# Side-chain replacements in a minibinder for a Sel1 repeat protein

A methionine, with its long, flexible, sulfur-bearing side chain, sits on a helix at the site explored here. The site belongs to a Sel1 repeat-containing protein from Brucellaceae, and the sequence below may be a single domain of it.

Target sequence: MVQSQSLLQRDKPATQDRILLELGLKYAIGRDCEIDVVEAHKWLNIAAIRGNQKAARMRNQVAATMSKSELAAALRGARDWMNAH

Starting minibinder, 93 residues: MDEERFREQLREVEELIPEGARVRDEEALERFEREARERVEDPAVRDALILLAALQYESGEGEIPVEEFVERARALYRRFARAERRRRGRRRR

Predicted structure:
């Protein structure tokens, strides 16, 4: 019986990162919702911290559209989310 | 006036818009980004189009209607334009 449960890959990170990136993208372009740059930045930032280089670039581009208070809210949201998991 | 600048720029690069709406692979994305950087002069419009195409590619959504691509681009453009005005508005003349 082989087991491969495989970690295959190494990881879940890939699945979680893809979900996080998809949430950030959805909020950044307003797919099925209104655009919300705070949520977009939050989810893109979490994906970027987990190693997704495209998310980091897109996070930075979204940040250029944001006010200081929006950025502070997004950073707090990312930190809170990461601490709770 | 932001809306008029947006519309004027899109008319100047109207053939790029369908290509942005159809970006589905990395080569198409890189070509779109290059053409946008070469042909779109307004930085807020350019940055909105480039960001939208990258987001669409990464989302895997596939081709969307051109008018939906334009509406998403307009919404991103408004945010880029507001950010640019905040940087300049500290000092208007």
């Amino acid at each position: 019986m082989v087991q491969s449960q495989s970690l295959l890959q190494r990881d879940k990170p890939a699945t979680q990162d893809r979900i996080l990136l998809e949430l950030g993208l959805k909020y950044a372009i307003g797919r099925d919702c209104e655009i919300d740059v705070v949520e977009a930045h939050k989810w893109l930032n979490i994906a970027a911290i987990r190693g997704n280089q495209k998310a980091a670039r897109m996070r930075n581009q979204v940040a250029a559209t944001m006010s200081k208070s929006e950025l502070a809210a997004a950073l707090r949201g990312a930190r809170d989310w990461m601490n709770a998991h | 006036m932001d809306e008029e600048r947006f519309r004027e720029q899109l008319r100047e690069v109207e053939e790029l818009i369908p290509e942005g709406a159809r970006v589905r692979d990395e080569e198409a994305l890189e070509r779109f980004e290059r053409e946008a950087r070469e042909r779109v002069e307004d930085p807020a419009v350019r940055d909105a189009l480039i960001l939208l195409a990258a987001l669409q590619y990464e989302s895997g959504e596939g081709e969307i209607p051109v008018e939906e691509f334009v509406e998403r681009a307009r919404a991103l453009y408004r945010r880029f334009a507001r950010a640019e005005r905040r940087r300049r508005g500290r000092r208007r003349r």

All structures and binding effects described here are computed rather than measured, and they could be mistaken. Each mutant is made from the best design so far, the incumbent, and compared with it. The first incumbent is the starting design, which cannot be placed on the target with any confidence.

## Aspartate in place of Glu58

The mutant with aspartate in place of Glu58, in the binder's third helix, is predicted to bind the target worse. Aspartate keeps the negative charge but holds it one carbon closer to the backbone, and it is generally less comfortable in a helix. Either difference could matter, but neither design has a reliable bound structure, so contacts cannot explain the result. Glu58 stays.

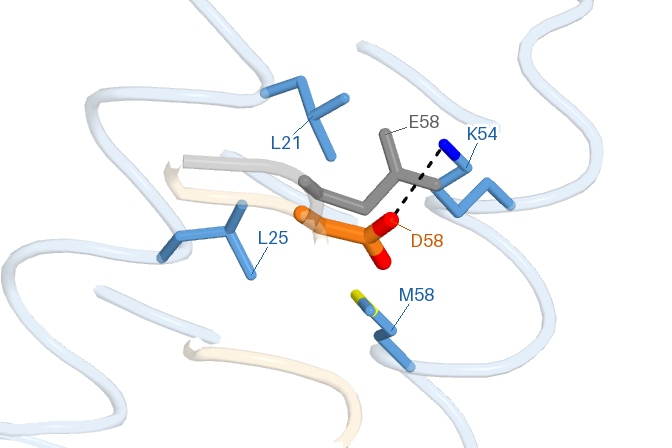
Aspartate (orange) in place of binder Glu58 (gray), with target Leu21, Leu25, Lys54 and Met58 in blue. These views use one predicted model apiece and draw its polar contacts as dashes; the discussion ignores those that don't recur across predictions.

## Valine in place of Arg79

Valine in place of Arg79, in the binder's fourth helix, is a probable impairment in the prediction. A long, positively charged side chain gives way to a short, branched one that can form neither salt bridges nor hydrogen bonds. The binder's placement is uncertain both before and after, so no particular lost contact can be blamed. The starting design remains the incumbent.

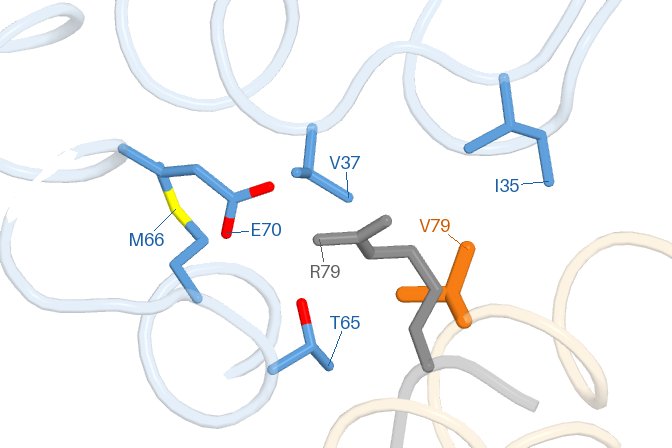
Valine in place of binder Arg79, with target Ile35, Val37, Thr65, Met66 and Glu70.

## Valine in place of Ala81

Valine in place of Ala81, also in the fourth helix, gives a predicted affinity gain. The binder now takes up a definite position on the target, yet Val81 makes no lasting contact there. Contacts therefore do not explain the gain. The larger hydrophobic side chain may act indirectly, perhaps by steadying the binder's own helices. This mutant becomes the incumbent, and Val81 is carried forward.

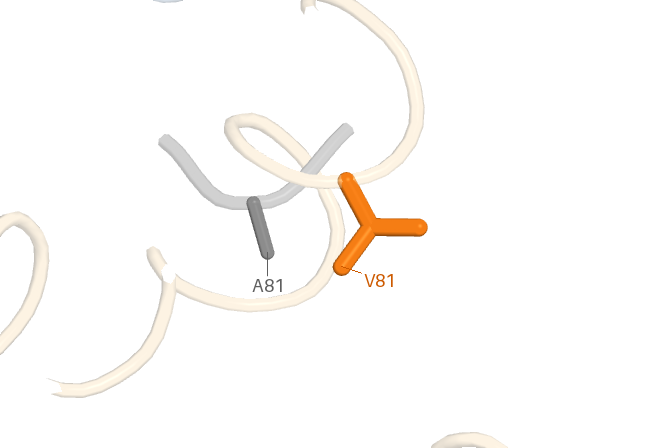
Valine in place of binder Ala81, with no target residue near enough to be drawn.

## Tyrosine in place of Leu51

With tyrosine in place of Leu51, in the third helix, the binder is expected to hold the target less well. Leu51 rests against target Gln61, whereas the tyrosine mutant has no dependable bound arrangement. One reading is that a rigid ring with a polar tip fits poorly in a space that accommodates leucine. Leu51 is kept.

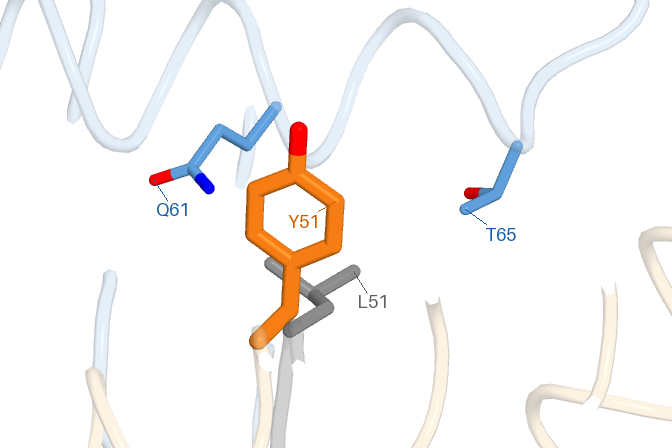
Tyrosine in place of binder Leu51, overlaid on the earlier design's pose, with target Gln61 and Thr65.

## Leucine in place of Arg72

Leucine in place of Arg72, in the fourth helix, comes out as a large computed impairment. Arg72 lies against target Ile29, and after the replacement the binder can no longer be placed reliably. Leucine might seem a natural partner for isoleucine, but arginine also offers a hydrocarbon stretch, along with greater reach and a tip that donates hydrogen bonds. Those extra features may be what the position needs. Arg72 stays.

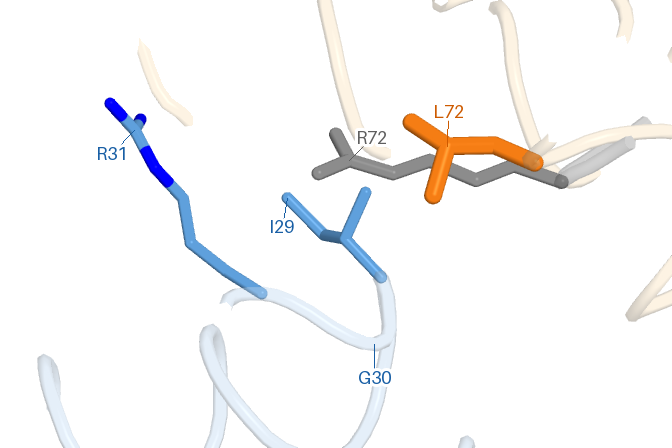
Leucine in place of binder Arg72, with target Ile29, Gly30 and Arg31.

## Phenylalanine in place of Arg72

Phenylalanine in place of Arg72 leads to a large predicted affinity loss. Once again, a complex with arginine against target Ile29 gives way to an uncertain one. Since an aliphatic and an aromatic side chain both fare badly, hydrophobic bulk seems a poor substitute for arginine's flexible length and charged end. The incumbent is unchanged.

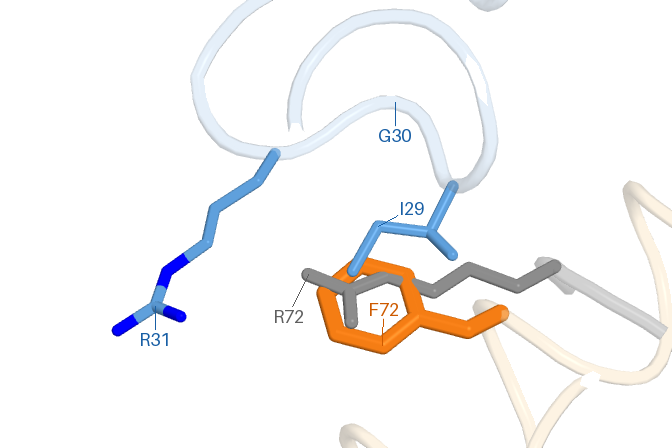
Phenylalanine in place of binder Arg72, with target Ile29, Gly30 and Arg31.

## Lysine in place of Arg86

The mutant with lysine in place of Arg86, farther along the fourth helix, is modelled as binding worse. Arg86 sits against target Ser67, while the lysine mutant finds no trustworthy position. Both side chains are positive, so charge alone appears insufficient. Arginine's broad, flat guanidinium group may pack or donate hydrogen bonds in ways that lysine's small amino group cannot. Arg86 is retained.

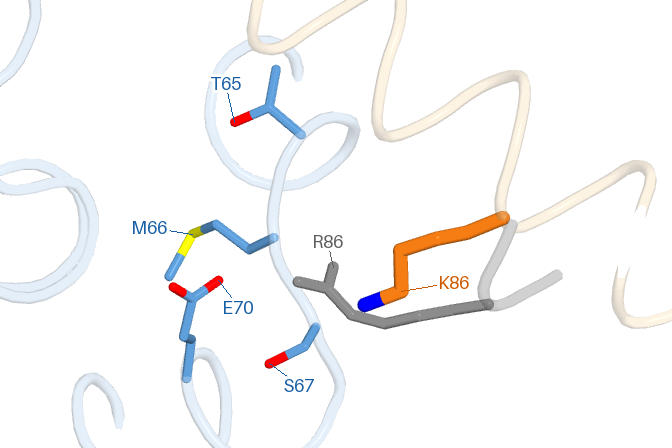
Lysine in place of binder Arg86, with target Thr65, Met66, Ser67 and Glu70.

## Leucine in place of Arg90

Leucine in place of Arg90, near the end of the fourth helix, is predicted to be a wash. Arg90 lies close to target Lys68, which is also positive. Leucine removes that pairing of like charges but forms no persistent contact of its own. The repulsion may cost little to begin with, as is common when flexible side chains can turn toward water. The incumbent keeps Arg90.

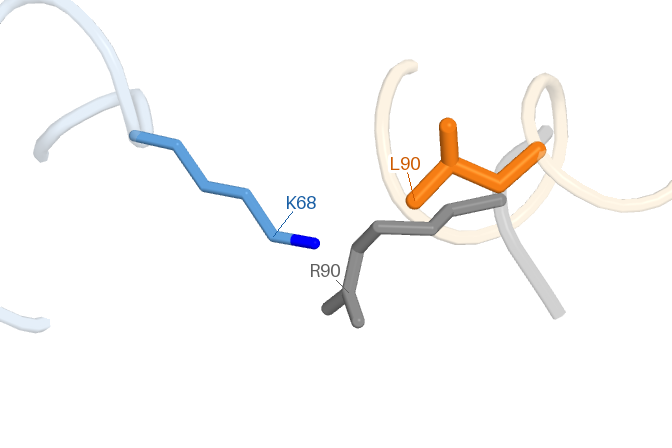
Leucine in place of binder Arg90, with target Lys68.

## Tyrosine in place of Leu76

Tyrosine in place of Leu76, in the fourth helix, brings a large predicted affinity gain. Leucine touches only target Ile35. Tyrosine keeps that contact, extends to target Ala28, Val37 and Thr65, and forms a hydrogen bond to the backbone of Ala28. Elsewhere, binder Leu55 loses its contact with target Ile29.

The likely advantage is that tyrosine does two jobs: its ring covers a largely nonpolar patch, while its hydroxyl can satisfy a polar backbone group. This mutant becomes the incumbent, carrying Tyr76 together with Val81.

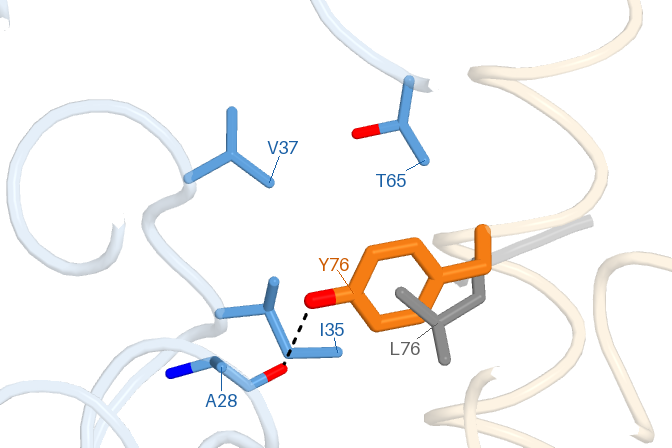
Tyrosine in place of binder Leu76, with target Ala28, Ile35, Val37 and Thr65.

## Lysine in place of Arg86, with Tyr76 present

Lysine in place of Arg86, now made in the new incumbent, is again expected to weaken binding. Arginine leans on target Ser67, but lysine has no stable partner on the target, and binder Tyr76 no longer packs against target Ala28. Seeing the same outcome in two backgrounds strengthens the inference that arginine's shape matters here beyond its charge. Arg86 stays.

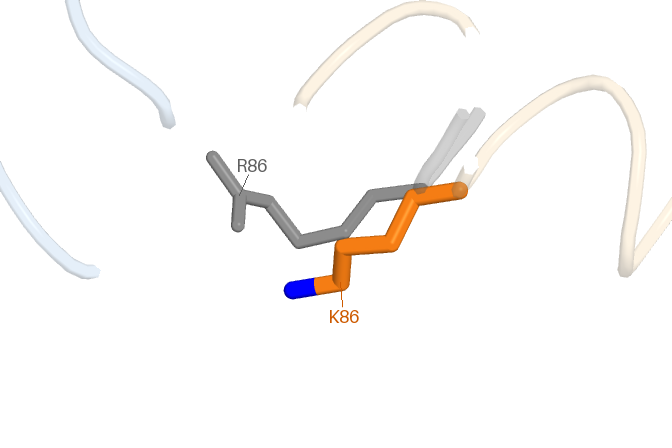
Lysine in place of binder Arg86, with the earlier binder overlaid on the new pose and no target residue near enough to be drawn.

## Valine in place of Ala75

Valine in place of Ala75, next to Tyr76 in the fourth helix, is a computed improvement. Alanine's methyl group only grazes target Ile35, whereas valine settles against it. The added carbons plausibly close a small gap between nonpolar surfaces, which shows why a glancing contact is worth examining. The mutant becomes the incumbent, with Val75, Tyr76 and Val81.

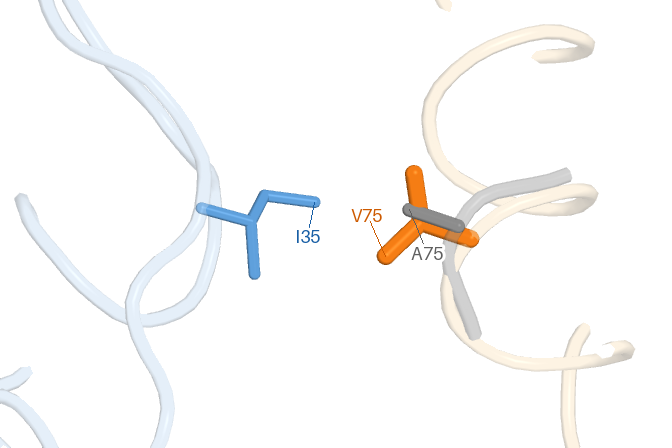
Valine in place of binder Ala75, with target Ile35.

## Isoleucine in place of Leu55

Isoleucine in place of Leu55, in the third helix, produces a large predicted affinity loss. Leucine meets target Ala28 and Met58, and isoleucine keeps both while adding Ile29, so the contacts do not account for the drop. The two residues are isomers, but isoleucine branches right beside the backbone, which may strain the helix or its fit to the target. Touching more residues need not mean fitting better. Leu55 is kept.

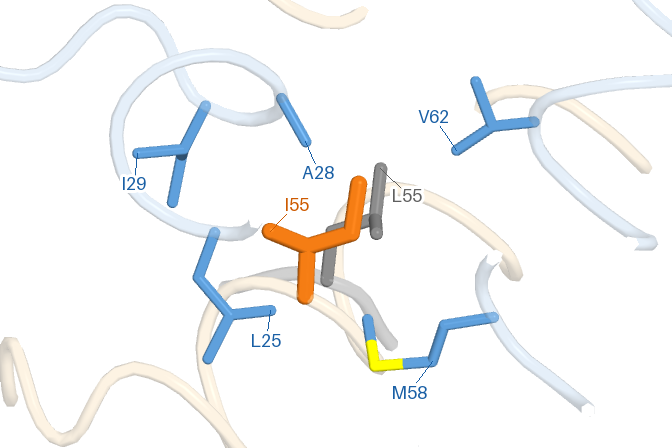
Isoleucine in place of binder Leu55, with target Leu25, Ala28, Ile29, Met58 and Val62.

## Glutamine in place of Glu58

The mutant with glutamine in place of Glu58 is predicted to bind about equally well. From the binder's third helix, glutamate lies against target Leu25, Lys54 and Met58 and forms a salt bridge with Lys54. Glutamine, similar in length but neutral, preserves the packing and gives up the salt bridge.

Reach may therefore matter more than charge. That would also fit the poorer showing of the shorter aspartate, although it was tried in a different background. The incumbent retains Glu58.

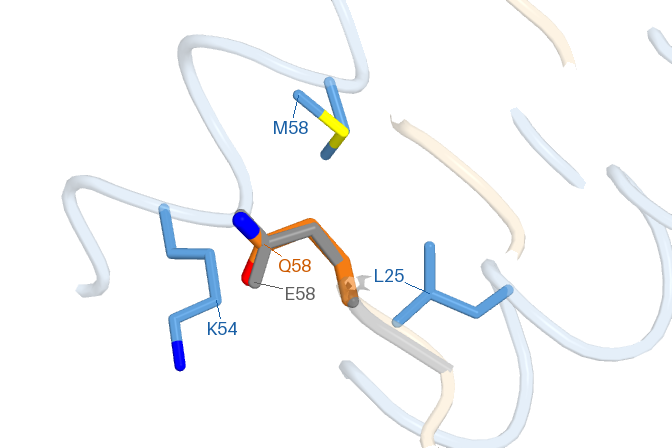
Glutamine in place of binder Glu58, with target Leu25, Lys54 and Met58.

## Tryptophan in place of Tyr76

Tryptophan in place of Tyr76 is, as modelled, a probable wash. In this incumbent, tyrosine hydrogen-bonds to the backbone of target Ala28 and rests on Ile35, Val37 and Thr65. Tryptophan, whose ring nitrogen is also a donor, keeps all of these and adds packing against target Ala28 and Val62.

Other binder residues adjust as well. Glu26 gains a salt bridge with target Lys54, Arg79 gains a hydrogen bond to target Thr65, and Ala83 comes against that threonine, while Arg72 parts from target Ile35. The additions bring no clear net benefit, perhaps because tyrosine already supplies what the patch needs. Tyr76 stays.

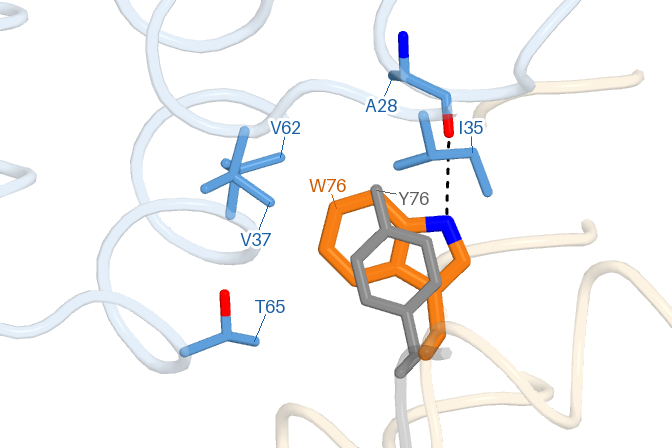
Tryptophan in place of binder Tyr76, with target Ala28, Ile35, Val37, Val62 and Thr65.

## Valine in place of Phe80

Valine in place of Phe80, in the fourth helix, leaves predicted affinity roughly at parity. Phenylalanine presses against target Thr65, which valine merely brushes. Binder Tyr76 also loses touch with Thr65, while binder Leu55 picks up target Val62. These shifts may offset one another, or the ring at position 80 may simply contribute little. Phe80 remains in the incumbent.

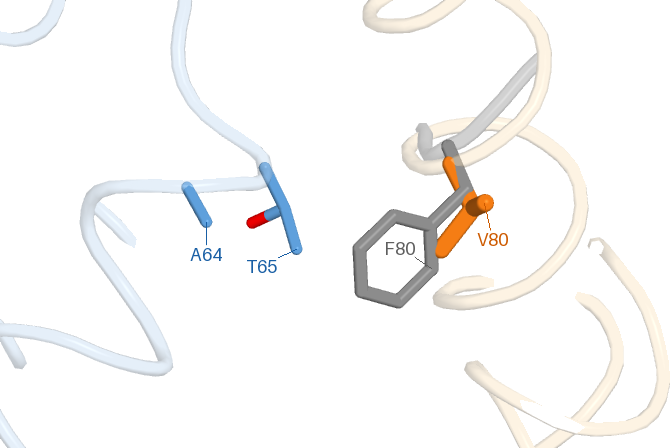
Valine in place of binder Phe80, with target Ala64 and Thr65.

## Glutamine in place of Tyr76

The mutant with glutamine in place of Tyr76 is predicted to bind far worse. Glutamine keeps the hydrogen bond to the backbone of target Ala28 but loses the packing against Ile35, Val37 and Thr65. Binder Arg72 also loses its hydrogen bond to the backbone of target Ile29 and its contact with Ile35. New contacts from binder Leu55 to target Ile29 and from binder Ala83 to target Thr65 do not make up the difference.

At this position, leucine offers limited packing and glutamine only the hydrogen bond, while tyrosine and tryptophan offer broad packing and the bond together. The bond alone appears insufficient without a ring's surface. Tyr76 is kept.

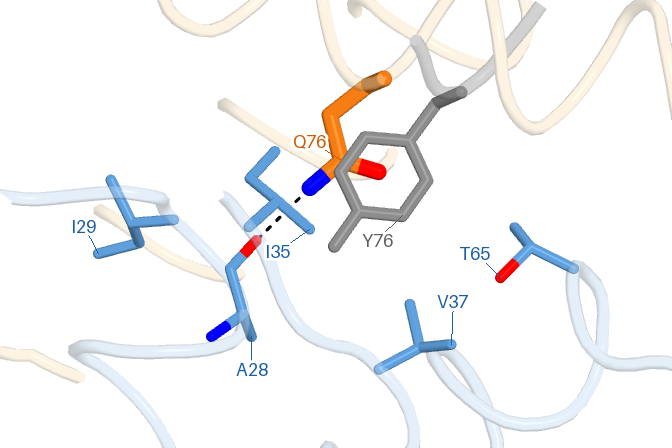
Glutamine in place of binder Tyr76, with target Ala28, Ile29, Ile35, Val37 and Thr65.

## The design with Val75, Tyr76 and Val81

The best design overall has valine in place of Ala75, tyrosine in place of Leu76 and valine in place of Ala81. It is predicted to bind far better than the starting design, and its interface is modelled with confidence.

Final sequence: MDEERFREQLREVEELIPEGARVRDEEALERFEREARERVEDPAVRDALILLAALQYESGEGEIPVEEFVERARVYYRRFVRAERRRRGRRRR

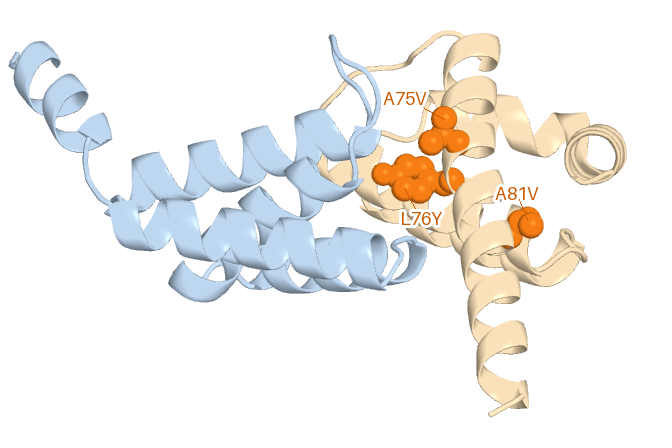
The whole final complex, with the target in pale blue, the binder in pale orange and the side chains that differ from the start as orange spheres.

## What this target wants from a binder

The predictions favor an interface carried mainly by the binder's third and fourth helices. At position 76, they favor an aromatic hydrogen-bond donor, tyrosine or tryptophan, that covers target Ile35, Val37 and Thr65 and reaches the backbone of Ala28. Valine is preferred to alanine at 75, against target Ile35, and at 81, where the benefit seems indirect.

Arginine is favored over the alternatives tried at 72, 79 and 86. In the final model, these residues hydrogen-bond to the target backbone at Ile29, Thr65 and Met66 respectively, and Arg79 also forms a salt bridge with target Glu70. On the third helix, the predictions favor leucine at 51, against target Gln61, and at 55, against target Ala28 and Met58. Binder position 58 accepts glutamate or glutamine, while 80 tolerates valine and 90 tolerates leucine.

The replacements to avoid, by these predictions, are hydrophobic residues at 72, valine at 79, glutamine at 76 and tyrosine at 51. The same caution applies to changes that look conservative but alter reach or shape: isoleucine at 55, aspartate at 58 and lysine at 86.